Student: The target is an AsnC family transcriptional regulator, with this sequence: MKLSTKTRYGIRALLDIAQHDHEGLVLLRDIAKRQEISRNYLEQILISLKAAGLVRSERGNRGGFILAKPPSEIRLDQAVQVLEGKMALVECVNDPEVCPRTSFCPTHELWGEVTAAMSQVLKSKTLQDLLEMQKQKGHPRSDMYYI

The starting design is a 94-residue minibinder: GGGRVSDADIKELKELFDELFKEVFKSPLVSKESKKLLDKIADAIEQAKEGEISKREMRRILYRMLDKLERKYPDDPKVRAAVNALRRKLDRMQ

Here is the predicted structure of the unmutated complex.
């Protein structure tokens, strides 16, 4: 199982905004440059995040974004669900009717358990947790680590 | 070859993908399936950047996705031009 590029880009964009929005709007073009994400693709990702209430854009300042709530209130399961949609390892866990074998397939129950465990980890983490993890690892070009 | 895609090639592929994405999204024929095809192109480029798939595998995936997009937009010259720009880049990357 692999998270989509859309989801990975969206989480990186949220983290980028969290790092930079204390001084006002974070511009789409700057996120795209720092994260190496194509601009139009990133715009659609950010529109999805805005529709979900995770970011806001300001009237009259096109291409600028801020977090809609503190990073400690942005749960990673919510963010991943917005971007990835259904989070099951296999489709039959999301929709039992797509597979005629669901009622008698022991692997269906197994994949449900693995999916629940993954979801629980994401529920236990917030965007703030990612910010703290990044501080511990350092920024790729952090000057404080150039001694 | 089946080698790794260079950073310069990845950058150009992302620029060409961005143009394709723009033209597909502008089209009145844009659909859920169009968006999925675009997501698969983005996935393949990123997987190639990370070394998870080879240049040959990425090219094969992209040609298939571009063919499907072209069939969905038979009368859109801007989508066709963006598809062909990507095809030409892939052709040069043998």
């Amino acid at each position: 199982m692999k998270l989509s590029t859309k989801t990975r880009y969206g989480i990186r964009a949220l983290l980028d905004i969290a790092q930079h929005d204390h001084e006002g709007l974070v511009l789409l073009r700057d996120i795209a440059k720092r994260q190496e994400i194509s601009r139009n693709y990133l715009e659609q990702i950010l529109i999805s995040l805005k529709a979900a209430g995770l970011v806001r854009s300001e009237r009259g300042n096109r291409g600028g974004f801020i977090l809609a709530k503190p990073p400690s209130e942005i749960r990673l399961d919510q963010a991943v669900q917005v971007l990835e949609g259904k989070m099951a390892l296999v489709e039959c866990v999301n929709d039992p009717e797509v597979c005629p074998r669901t009622s008698f397939c022991p692997t269906h129950e197994l994949w449900g358990e693995v999916t629940a465990a993954m979801s629980q980890v994401l529920k236990s983490k917030t965007l703030q947790d990612l910010l703290e993890m990044q501080k511990q690892k350092g920024h790729p070009r952090s000057d404080m680590y150039y001694i | 070859g089946g080698g790794r895609v260079s950073d310069a090639d990845i950058k150009e592929l992302k620029e060409l993908f961005d143009e394709l994405f723009k033209e597909v999204f502008k089209s009145p024929l844009v659909s859920k399936e169009s968006k999925k095809l675009l997501d698969k192109i983005a996935d393949a480029i990123e997987q190639a950047k990370e070394g998870e798939i080879s240049k040959r595998e990425m090219r094969r995936i992209l040609y298939r996705m571009l063919d499907k997009l072209e069939r969905k937009y038979p009368d859109d010259p801007k989508v066709r031009a963006a598809v062909n720009a990507l095809r030409r880049k892939l052709d040069r990357m043998q």

Where do they meet?

Tutor: Binder helix 1 lies against the target's S38, N40, Y41 and Q44, while helix 2 meets its T5, R8, Y9 and Y41. The target's K2 and E36 offer charged partners. Structures and outcomes here are all computed, not measured, with changes in binding reflecting how a model rates each variant's predicted interface.

Student: What does K22L+Q47D do? Binder K22 rests against target N40, and Q47 just grazes target K2.

Tutor: It outperforms the start in silico and becomes the parent, the design that further swaps build on. L22 keeps the N40 contact, D47 forms a salt bridge with K2, and binder D18 gains a backbone hydrogen bond to N40. The new charge pair is a plausible cause, though the swaps can't be separated.

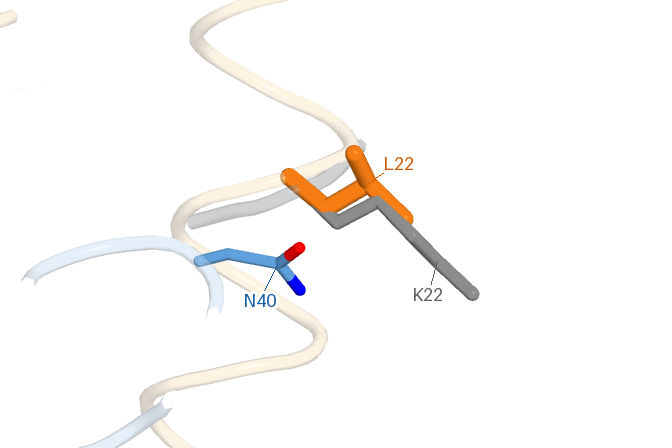
K22L beside target N40, with the old side chain gray, the new one orange and target residues blue. In every panel, a dashed line is a polar contact in that particular model; the description keeps to bonds found in a majority of the models.

Student: And F17R+F25Y? Those binder rings lie against target Y41 and Q44, respectively.

Tutor: That ranks far lower, and the model cannot place the binder reliably. Replacing the ring beside Y41 with a charged side chain may be costly, but this pair alone can't assign blame.

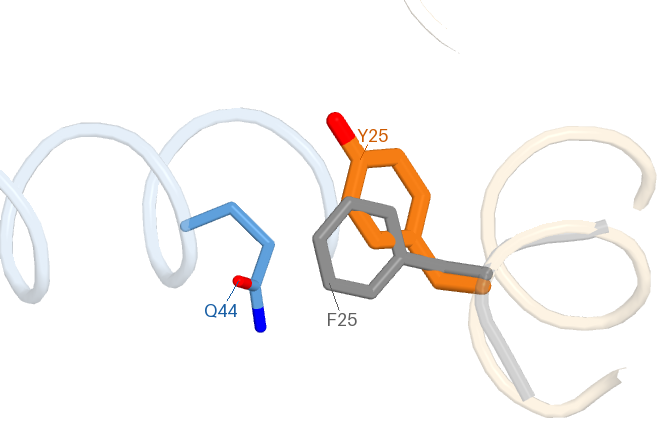
F25Y near target Q44, with the variant overlaid on the parent's pose.

Student: How about L22W, where the leucine touches target N40?

Tutor: The ranking holds level, so L22 stays. Tryptophan also lies against N40, and its extra bulk seems to add nothing.

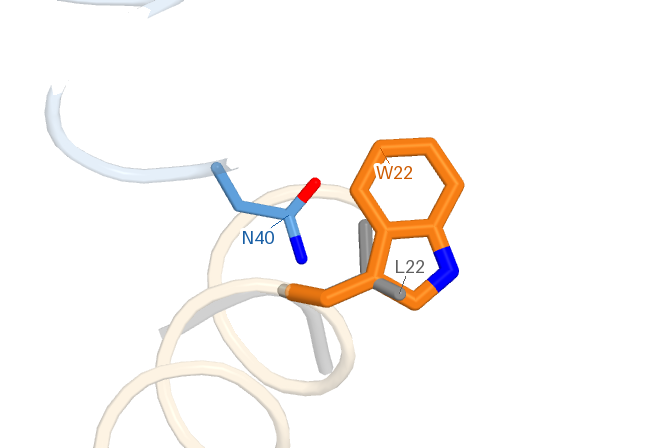
L22W beside target N40.

Student: F21Y adds a hydroxyl to a binder ring contacting target N40, Y41 and Q44.

Tutor: It underperforms in silico. Y21 keeps those neighbors, while a salt bridge between binder E46 and target R12 disappears. The spot may have little room for a longer, more polar side chain, though the contacts don't settle it.

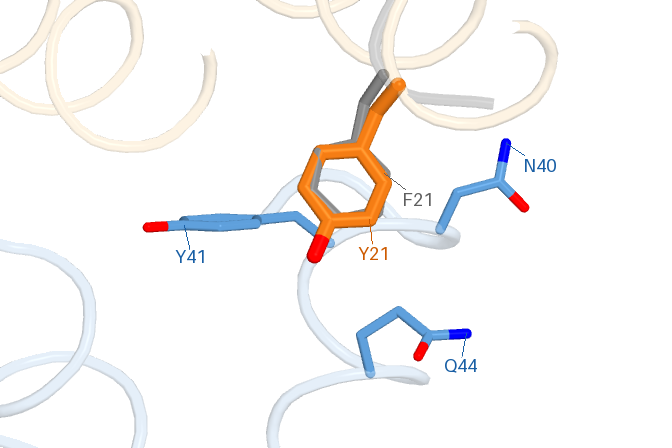
F21Y among target N40, Y41 and Q44.

Student: What about F25V+K49Q? Binder F25 leans on target Q44, and K49 pairs with target E36.

Tutor: This variant ranks lower. V25 hardly reaches Q44, and neutral Q49 only brushes E36. Either the lost packing or the lost salt bridge could account for it.

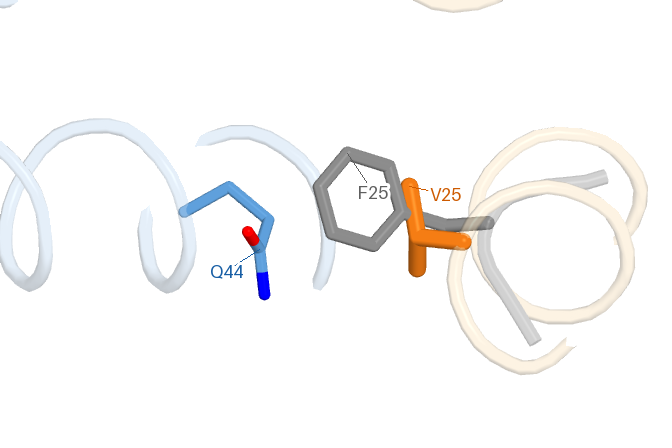
F25V beside target Q44.

Student: A42I enlarges a helix 2 alanine that touches target Y41.

Tutor: It outperforms the parent in silico and takes its place. I42 reaches the target's T5 and Y9 as well as Y41, so the branched, nonpolar side chain probably fills space that alanine leaves empty. Binder D18 gains a hydrogen bond to Y41's backbone and gives up its backbone bond to N40. The E46 bridge to target R12 goes here too, so that bridge looks dispensable.

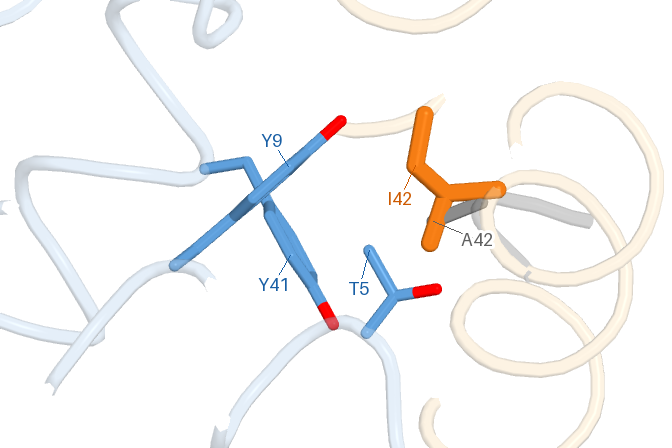
A42I among target T5, Y9 and Y41.

Student: What happens with D18N+E52K? Binder D18 hydrogen-bonds to target S38 and N40 and to the backbone of N40 and Y41. Binder E52 pairs with target K2.

Tutor: The ranking falls far below the parent's, with no dependable bound arrangement. Aspartate suits backbone NH groups at the start of a helix, and asparagine lacks its charge. K52 would also put a positive charge near K2. Either change could be responsible.

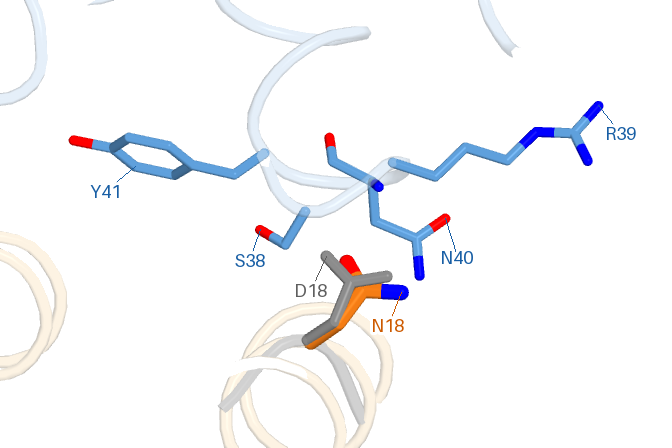
D18N near target S38, R39, N40 and Y41, overlaid on the parent's pose.

Student: And D18L+F25M, replacing that same aspartate and the ring against target Q44?

Tutor: It underperforms badly in silico, again with no trustworthy placement. Leucine's side chain cannot hydrogen-bond at all. Both variants lacking D18 suffer large drops, which suggests it anchors the interface, although each carries a second swap.

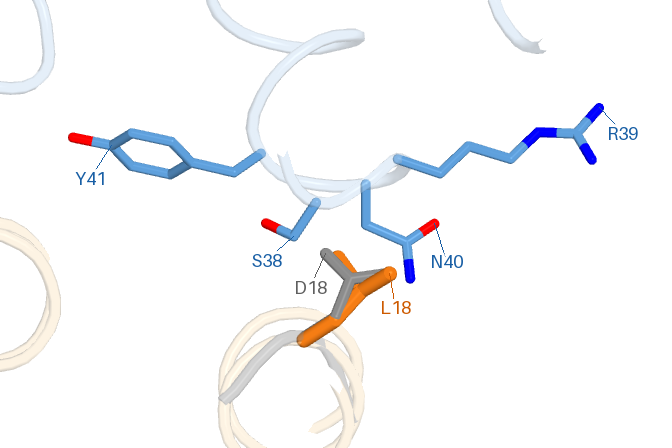
D18L near target S38, R39, N40 and Y41, overlaid on the parent's pose.

Student: F21V shrinks the binder side chain that meets target N40, Y41 and Q44.

Tutor: This ranks higher and becomes the parent. V21 keeps N40 and Y41 but lets go of Q44. Binder D18 regains its backbone bond to N40, and binder E50 adds a salt bridge with target K2. A smaller residue may let the helices settle more snugly, particularly with I42 in place, which would also fit tyrosine's poorer showing.

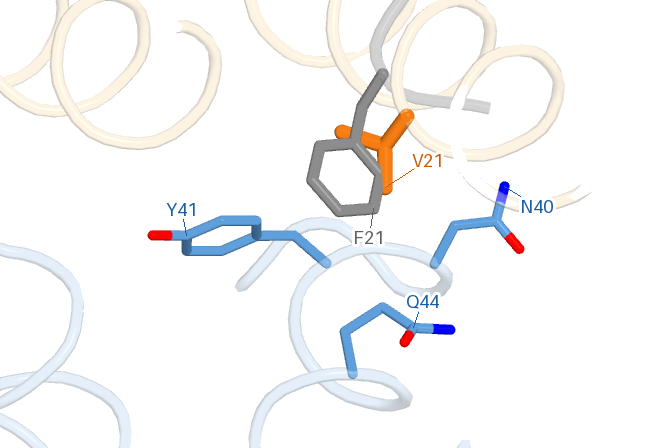
F21V with target N40, Y41 and Q44.

Student: What of F25Y+D43T? Binder F25 contacts target Q44, and D43 hydrogen-bonds to both the side chain and backbone of target T5.

Tutor: The pair ranks lower. Y25 still meets Q44, but T43 keeps only the bond to T5's side chain, and the E50 bridge to K2 is lost. Threonine may be less able than aspartate to engage that backbone.

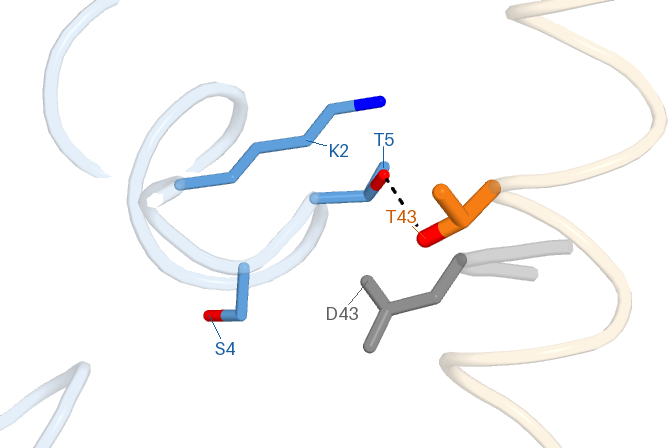
D43T near target K2, S4 and T5.

Student: E70A is in binder helix 3, with no lasting target contact.

Tutor: It ranks about the same and isn't kept. A70 also stays clear of the target. Binder K14 gains a backbone hydrogen bond to target S38, without evident benefit.

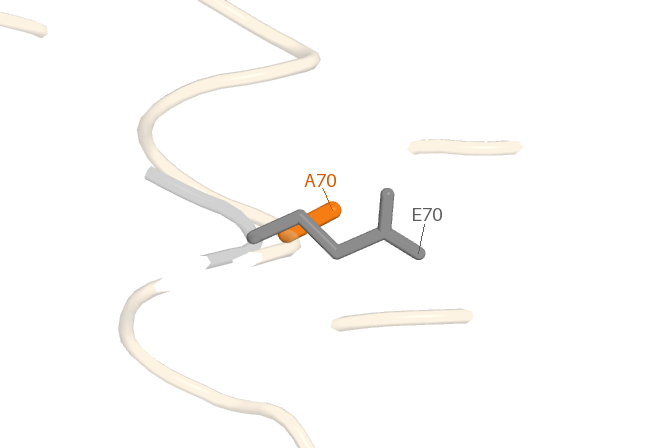
E70A, with no target residue close enough to draw.

Student: How does F25Y+V83I fare? F25 sits against target Q44, while V83, in binder helix 4, has no regular partner on the target.

Tutor: It ties with the parent, which stays. Y25 contacts Q44, and I83 remains off the interface. Tyrosine thus seems tolerated at 25, pointing to F17R and D43T as the likelier causes of the earlier drops.

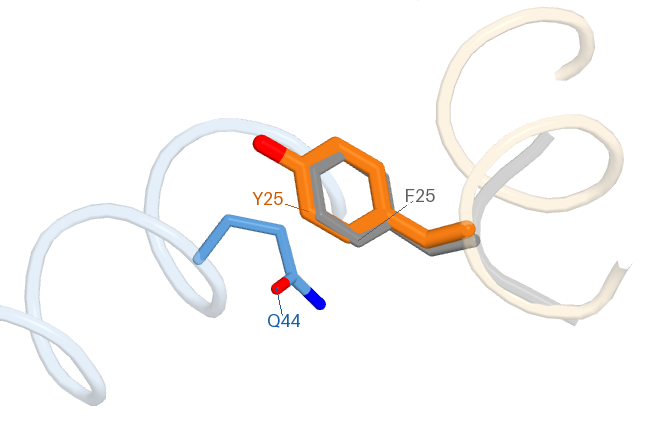
F25Y beside target Q44.

Student: D43G+D47V replaces the binder aspartates that bond to target T5 and K2.

Tutor: That underperforms in silico. G43 scarcely meets T5, and V47 has no persistent contact. Binder E46 loses its packing on T5, and E50 its bridge to K2. Binder D39 picks up contact with T5 and hydrogen bonds to the target backbone at T5 and K6, apparently too little to compensate. Glycine may also loosen the helix.

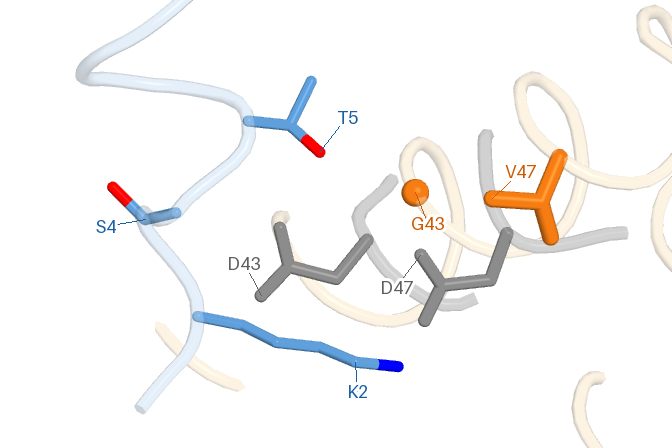
D43G+D47V near target K2, S4 and T5.

Student: D91R reverses a charge in binder helix 4, at a position with no stable target contact.

Tutor: The ranking is essentially unchanged, and the parent stays. R91 finds no partner on the target either, which probably explains it.

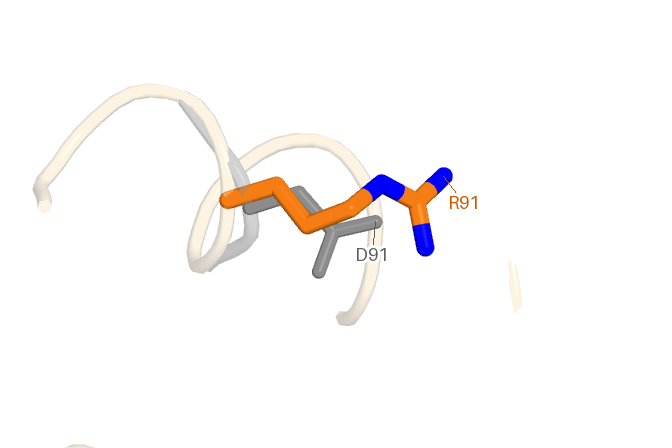
D91R, with no target residue near enough to show.

Student: And D7P? That aspartate, early in binder helix 1, doesn't hold on to the target.

Tutor: It ranks alongside the parent and isn't adopted. P7 makes no sustained contact, and proline is often tolerated in a helix's first turn.

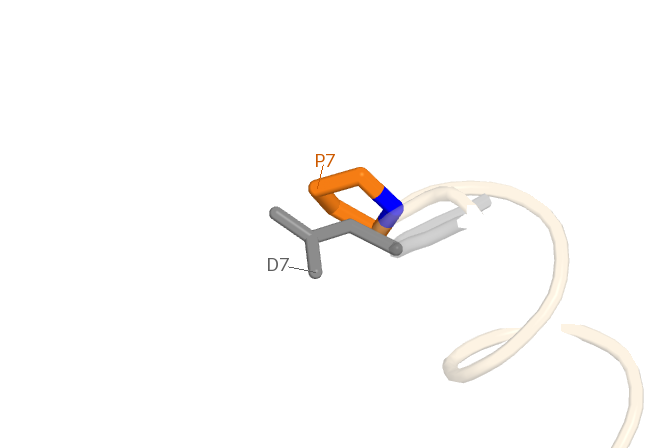
D7P, with no target residue in drawing range.

Student: Which design comes out best overall?

Tutor: The one carrying F21V+K22L+A42I+Q47D. It ranks far higher than the start, with a confidently predicted interface: GGGRVSDADIKELKELFDELVLEVFKSPLVSKESKKLLDKIIDAIEDAKEGEISKREMRRILYRMLDKLERKYPDDPKVRAAVNALRRKLDRMQ

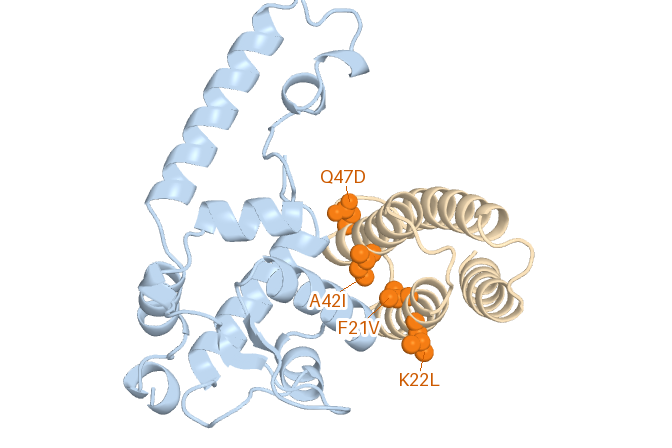
The final complex, with the target pale blue, the binder pale orange and side chains that differ from the start as orange spheres.

Student: So what does this target want from a binder?

Tutor: The predictions favor nonpolar packing around target Y41, flanked by acidic anchors. The packing comes from binder F17, a compact V21 and an I42 large enough to reach target T5 and Y9. Those last two have the clearest support, since each comes from a single swap. Leucine or tryptophan at 22 covers target N40, and phenylalanine or tyrosine at 25 reaches target Q44.

For anchors, they favor binder D18 against the target backbone from R39 to Y41, and D43 at target T5. Binder D39 and E46 hydrogen-bond to target Y41 and Y9, respectively. Binder D47, E50 and E52 pair with target K2, and E50 also with R8.

They argue against tyrosine at 21 and, on the evidence of paired swaps, against arginine at 17, replacing D18 or D43, or removing the acids near K2. The swaps away from the interface, at binder positions 7, 70, 83 and 91, bring no predicted gain.